The target is a heavy metal transporter from Bacillota, possibly a single domain of it.

Target sequence: MKMVFILNGLDCANCANNLENIINKVEGINSCTINFMTNKLFLDIENEEILEKIIKICNNFEDGVYLKRIA

Starting nanobody (VHH), numbered sequentially along the chain: QVQLQESGGGLVQAGGSLRLSCAASGTTGSYFFIGWYRQAPGKEREFVAAIILMDVLIYADSVKGRFTISRDNAKNTVYLQMNSLKPEDTAVYYCAVRLSKRGSRGGEMYWGQGTQVTVSS

Predicted complex (target, then binder):
Amino acid sequence: MKMVFILNGLDCANCANNLENIINKVEGINSCTINFMTNKLFLDIENEEILEKIIKICNNFEDGVYLKRIA
Amino acid sequence: QVQLQESGGGLVQAGGSLRLSCAASGTTGSYFFIGWYRQAPGKEREFVAAIILMDVLIYADSVKGRFTISRDNAKNTVYLQMNSLKPEDTAVYYCAVRLSKRGSRGGEMYWGQGTQVTVSS
């Protein structure tokens, strides 16, 4: 299941890489790509149950980080 | 300040098992990330296993099926059960913590002193 989000609130490209690496280790993730320059997060997951875990991870990674689904 | 104390390292033969412990203290906040990294001589520190948001377990591909991470909430302790050990698992193992929502940007990683694990053939 492929999805695209706006990912707001990250401070730097290294922060985006760290978050991307964490998400890609979660069971049920096919792929996750964060493009810091465009503030987009591309997500491919096995099932919708994984999505709530990813949203929680992002919301709790840093103050002010959140996702807005656009596709 | 978070303080981390590792224990449980040692020398073991290939195929054997070890259980690492990490006791965490010095914070009233909740953990975003608590887990284990390792560093072999001449190599960069690499991720091993972690608990995210006290709920989601993640593992490096190289240890899946052999290592199990767990926690004891009552004692603020995280364990790494390492089974079917191989010589390539030889490294210094570090406990690591990143705190959740501290009212500031970006959490720092806090590191333990490390514990040596040596796997002989």

All structures and outcomes here come from computed predictions of the interface, and no affinity has been measured.

The first variant combines I52V, R102K, S104Y and G106I, and is predicted to leave binding about the same. In the binder's CDR2, Val52 keeps isoleucine's contacts with target Ile22 and Ile57. In CDR3, Lys102 grazes target Asp63 as arginine did, and Tyr104, like serine, finds no lasting partner. Ile106 settles against target Cys15, Phe61 and Glu62, but binder Arg98 loses its contact with Phe61, so gain and loss may cancel. The starting design is retained.

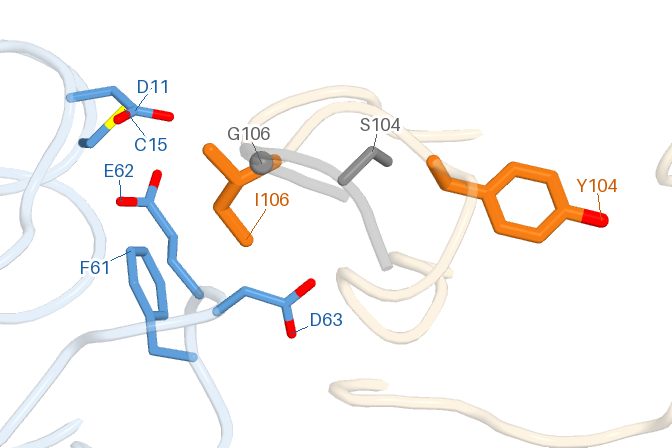
G106I and S104Y near target Cys15, Phe61 and Glu62, with old side chains in gray, new ones in orange and target residues in blue. Here and below, any dashes link polar atoms that lie close in one sampled model; the text follows the consensus of the predictions, so the two can differ.

Together, F32M, L53I, I58M and S100A are expected to reduce affinity. The variant has no reliable placement on the target, so only the old contacts can be read. Binder Phe32, in CDR1, lies against target Ile22, Ile57, Asn60 and Phe61. In CDR2, Leu53 meets target Lys56, Ile57 and Asn60, and Ile58 meets target Lys25 and Val26. Binder Ser100 only brushes the surface. The replacements are all nonpolar, which suggests that shape matters as well as hydrophobicity. None is kept.

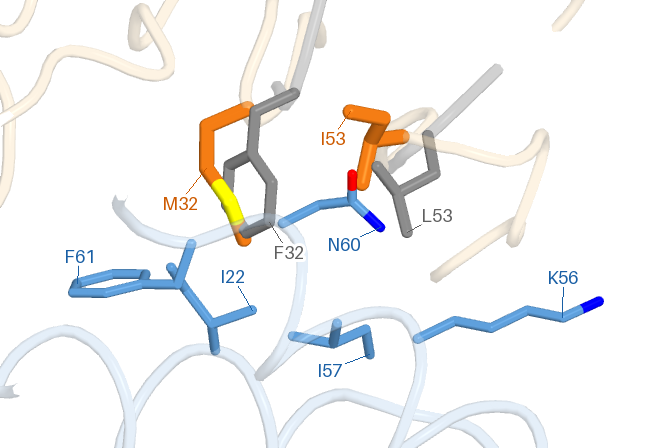
F32M and L53I beside target Ile22, Lys56, Ile57, Asn60 and Phe61.

A variant with L53D, I58L, R98M and R102W is predicted to weaken binding, and its position on the target is uncertain. Binder Asp53 puts a charge where leucine touched target Ile57, while Met98 cannot reproduce arginine's salt bridge to target Glu62 or its hydrogen bond to the Phe61 backbone. Either could contribute, as could the changes at 58 and 102. The starting design stays.

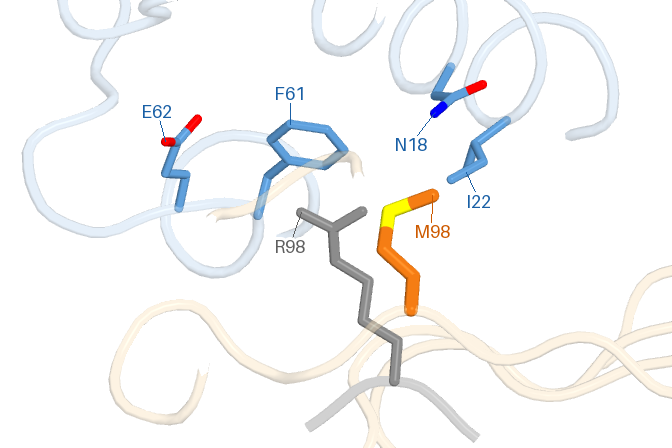
R98M with target Asn18, Ile22, Phe61 and Glu62.

The combination G29S, D55E, V56I and K101G is expected to enhance affinity. Binder Asp55 had no stable partner, whereas glutamate, one carbon longer, forms a salt bridge with target Lys56. Binder Val56 touched target Val26, and the larger isoleucine also reaches target Lys53 and Ile57. Binder Gly101 gives up lysine's firm contact with target Asn60, and Ser29 stays out of the interface. The added reach in CDR2 is a plausible cause, though no substitution is isolated. All four enter the best design so far.

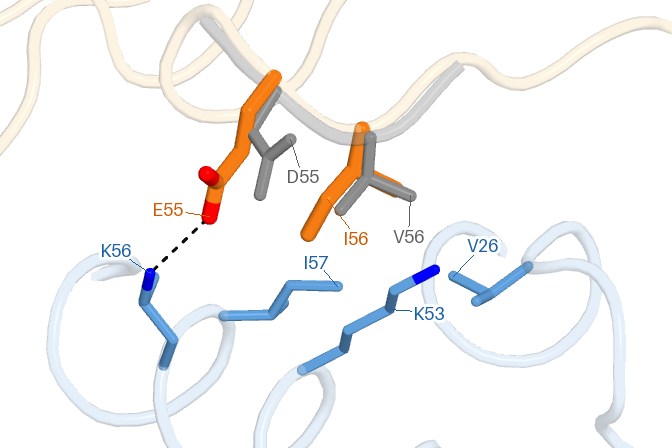
V56I and D55E among target Val26, Lys53, Lys56 and Ile57.

Weaker binding is predicted for I52M, E55Q, R98I and R102Y together, with no dependable model of the complex. Binder Gln55 and Ile98 lack the charges that paired with target Lys56 and Glu62, and Met52 replaces a compact branched side chain against target Ile22 and Ile57. The cost cannot be assigned to any one change, and the set is dropped.

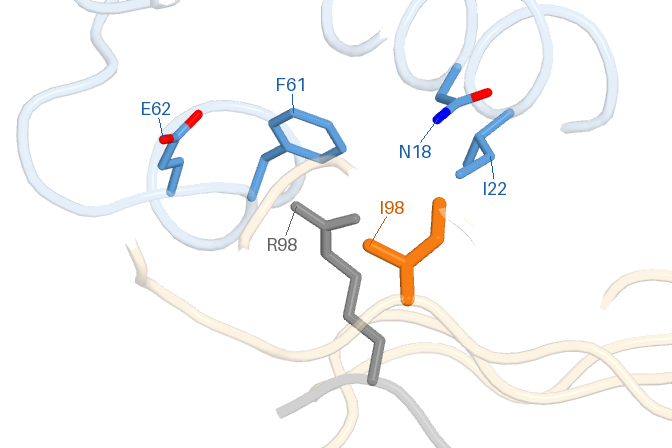
R98I near target Asn18, Ile22, Phe61 and Glu62.

On its own, R102Y is expected to have little effect on affinity. The binder's arginine skimmed target Asp63, while tyrosine rests against target Phe61. Meanwhile, binder Phe32 loses target Ile57, and binder Arg98 loses both Phe61 and its salt bridge to Glu62. The new aromatic contact seems to be traded for existing ones, and Arg102 stays.

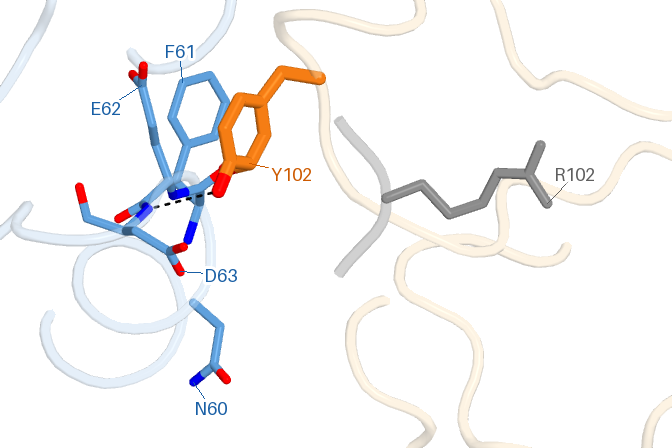
R102Y near target Asn60, Phe61, Glu62 and Asp63, with the old binder laid onto the new pose.

R105G leaves predicted binding essentially unchanged. The CDR3 arginine made only glancing contact with target Glu62, and the glycine forms a backbone hydrogen bond to that residue. The long charged side chain appears dispensable, but the substitution is not adopted here.

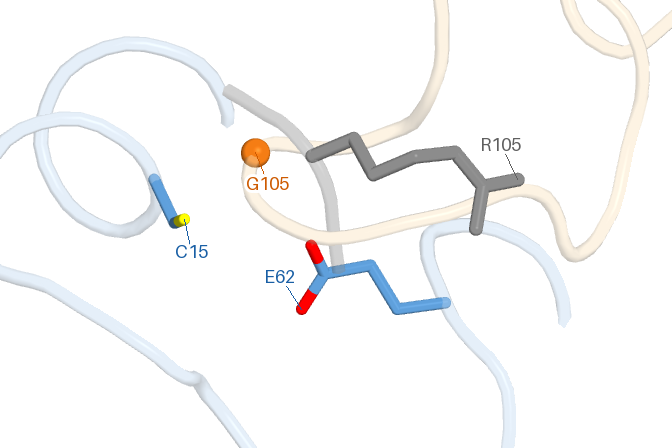
R105G with target Cys15 and Glu62.

The variant carrying L53T, E55N, S100Y and G107T is expected to reduce affinity and cannot be placed with confidence. Binder Thr53 offers less nonpolar surface than leucine to target Lys56 and Ile57, and Asn55 cannot keep the salt bridge. Binder Tyr100 and Thr107 add bulk where small residues lightly touched target Asn60 and Asn18. Lost contacts or crowding could be responsible, and all four are discarded.

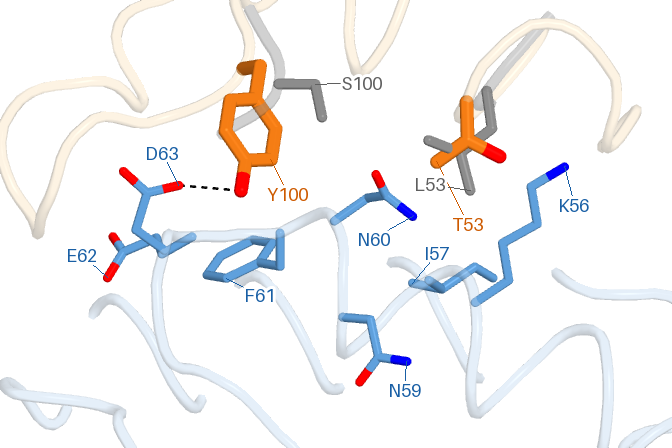
L53T and S100Y near target Lys56, Ile57, Asn60 and Phe61.

L53R alone is predicted to weaken binding sharply, leaving no credible bound arrangement. The binder's leucine lay along the target helix bearing Lys56, Ile57 and Asn60. Arginine probably fits this spot poorly, being longer and bringing a positive charge close to target Lys56. Leucine stays, and the result hints that position 53 also contributed to the earlier losses that involved it.

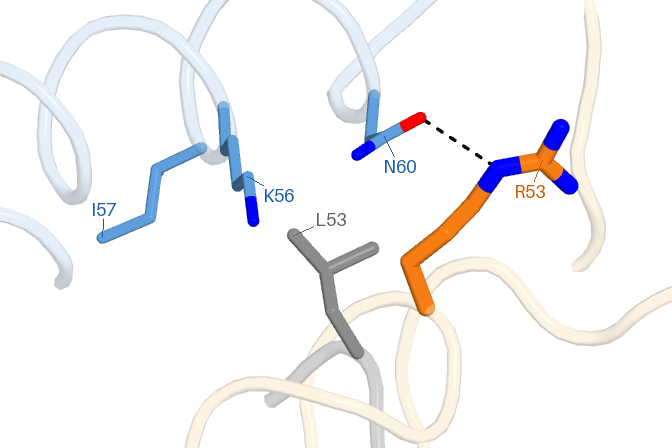
L53R beside target Lys56, Ile57 and Asn60.

Affinity is expected to fall with F32Y, I56V, I58L and S100G, for which the bound position is again unresolved. Binder Tyr32 adds a hydroxyl at a largely nonpolar site, Val56 shortens the side chain that reached target Lys53 and Ile57, and Leu58 alters the branching against target Lys25 and Val26. Gly100 may loosen CDR3. Modest mismatches could add up, and the variant is set aside.

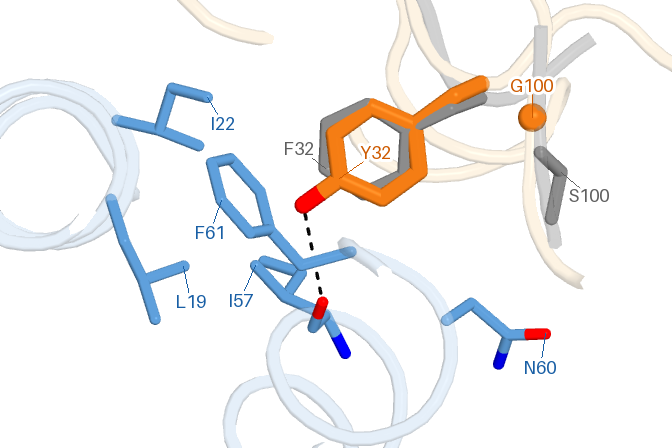
F32Y and S100G with target Leu19, Ile22, Ile57, Asn60 and Phe61.

The single substitution F32L is predicted to weaken binding. Leucine still touches target Phe61 but misses Ile22, Ile57 and Asn60, and binder Arg98 loses its salt bridge to target Glu62. A smaller aliphatic group seems unable to span the site as the flat ring does, so Phe32 remains.

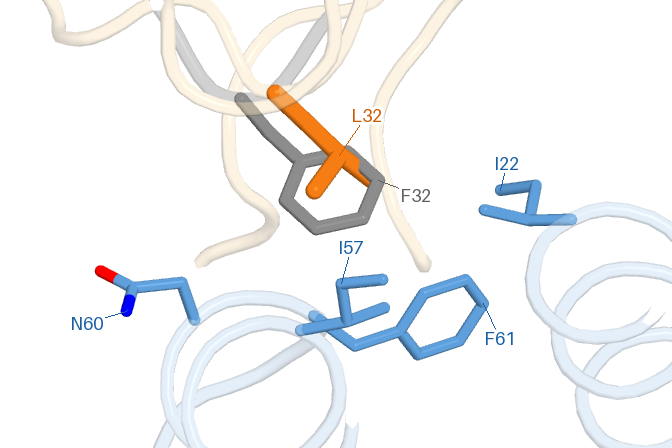
F32L among target Ile22, Ile57, Asn60 and Phe61.

A large drop in affinity is expected for F32D, and no trustworthy complex emerges. Aspartate removes the binder's ring from between target Ile22, Ile57 and Phe61 and offers a charge instead. Shedding the water around a carboxylate is costly among nonpolar neighbors, which may explain why this is more damaging than leucine. It is not kept.

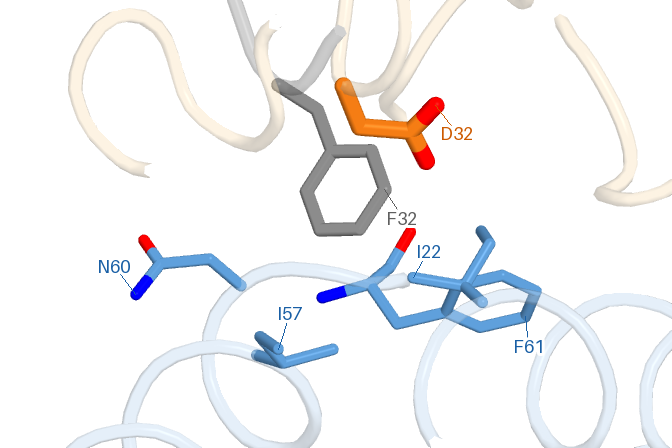
F32D facing target Ile22, Ile57, Asn60 and Phe61.

With G103R, binding is predicted to be about as strong as before. The CDR3 glycine grazed target Asp63, and arginine comes near target Asp11 and Glu62 as well, but forms no salt bridge. Proximity to acidic residues is apparently not enough, and Gly103 is retained.

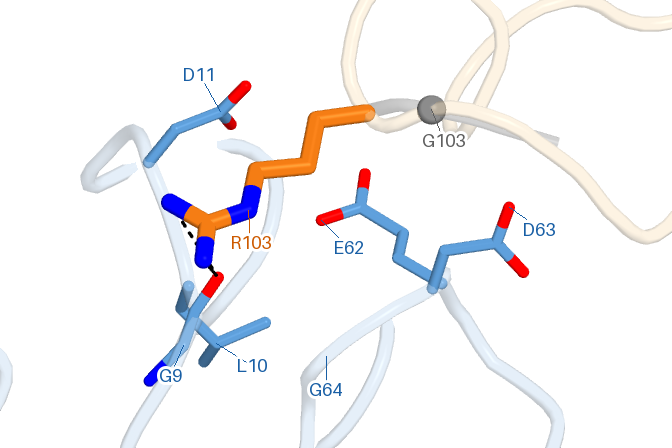
G103R near target Asp11, Glu62 and Asp63.

S104F is predicted to strengthen binding. The CDR3 serine only brushed target Glu62, whereas phenylalanine lies against target Phe61, probably covering more of its nonpolar surface. Tyrosine at this position found no stable contact, but it differs by a hydroxyl and came with other substitutions in an earlier design. Phe104 joins the best design so far.

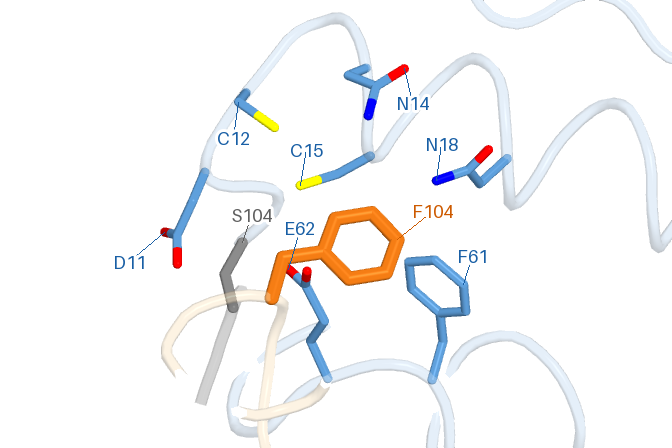
S104F near target Cys15, Asn18, Phe61 and Glu62.

Y31P is expected to reduce affinity. Neither tyrosine nor proline makes lasting contact from this CDR1 position, but the neighboring Phe32 loses target Ile57. Proline restricts the backbone and may shift that ring in this version of the binder. The substitution is not taken up here.

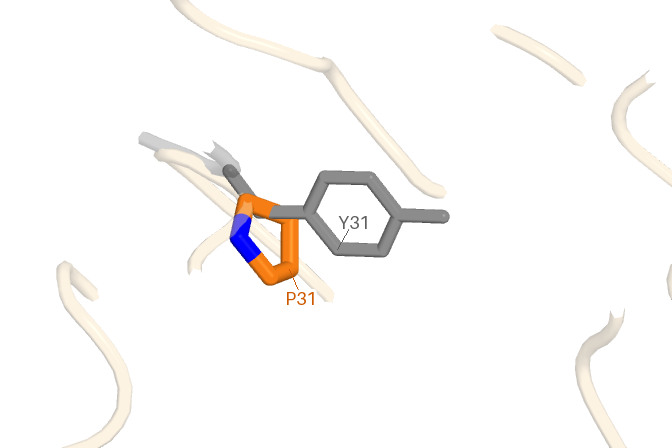
Y31P, with no target residue close enough to be drawn.

For R98A, the prediction is stronger binding. By this stage binder Arg98 touches target Phe61 but no longer pairs with Glu62, and alanine makes no stable contact. The binder shifts on the target: Gly101 forms a hydrogen bond from its backbone to that of target Phe61, Arg102 comes against target Glu62, and Phe104 reaches target Ile22. Removing the long side chain seems to let CDR3 settle better. Methionine and isoleucine here were bulkier and came with other changes, while the salt bridge was still present. Ala98 is carried forward.

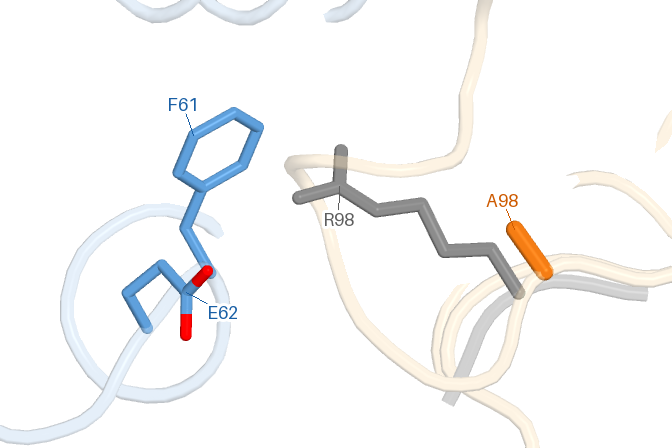
R98A with target Phe61 and Glu62.

F32V is predicted to weaken binding greatly. Valine keeps none of the ring's contacts with target Ile22, Ile57, Asn60 and Phe61. Binder Ile52 also loses target Ile22, and the Gly101 backbone hydrogen bond disappears. Valine is probably too short for the site, and Phe32, which stays, appears to support contacts in both other loops.

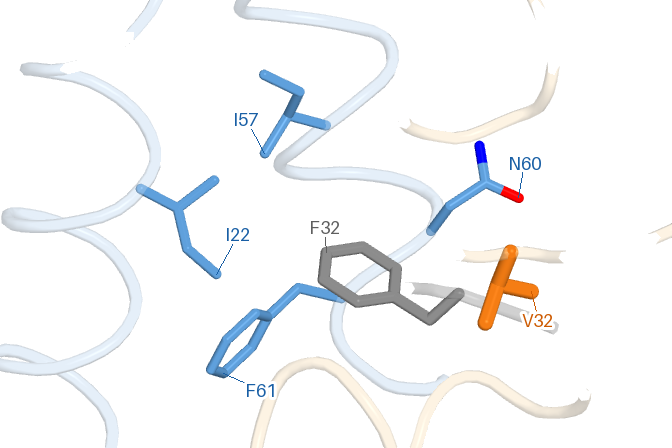
F32V beside target Ile22, Ile57, Asn60 and Phe61.

Combining S30N, Y31P, L57P and R105G is expected to enhance affinity. Binder positions 30 and 31 in CDR1 and 57 in CDR2 have no lasting target contact before or after, and Gly105 only skims target Asn18, where arginine had no steady partner. The contacts do not explain the gain, though altered loop shape might. Y31P was unfavorable alone and R105G neutral in earlier designs, so their effects may depend on context. All four are kept.

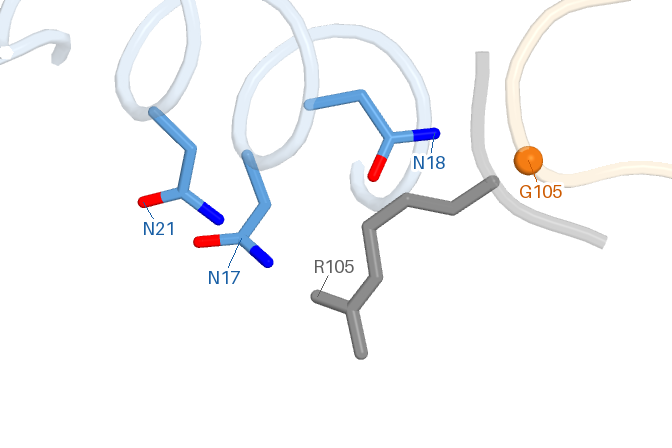
R105G near target Asn17, Asn18 and Asn21.

This variant is the best design overall and is predicted to bind far more strongly than the start, with a confidently modelled interface. It carries G29S, S30N, Y31P, D55E, V56I, L57P, R98A, K101G, S104F and R105G.

Final sequence: QVQLQESGGGLVQAGGSLRLSCAASGTTSNPFFIGWYRQAPGKEREFVAAIILMEIPIYADSVKGRFTISRDNAKNTVYLQMNSLKPEDTAVYYCAVALSGRGFGGGEMYWGQGTQVTVSS

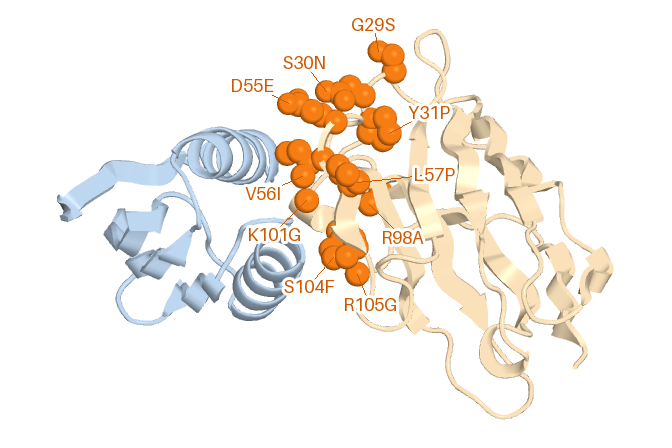
The final complex, with the target in pale blue, the binder in pale orange and side chains that differ from the start as orange spheres.

The predictions favor a binder that covers the nonpolar patch formed by target Ile22, Ile57 and Phe61. Phenylalanine at binder position 32 is central, and Leu53 suits the adjoining helix surface at target Lys56 and Asn60. Branched nonpolar residues at binder positions 52, 56 and 58 extend the cover from target Ile22 and Ile57 toward Val26, with framework Phe47 against target Lys25. In CDR3, the predictions favor a small residue at 98 alongside Phe104, which ends up against target Asn18 and Ile22, while the Gly101 backbone bonds to that of target Phe61.

Charges fit where they can form a direct pair: binder Glu55 with target Lys56, and binder Arg102 with target Asp11 and Glu62, although neither pairing is shown to give a gain by itself. The predictions disfavor smaller or charged residues at binder position 32 and arginine at 53, and they offer little reward for new contacts that displace existing ones.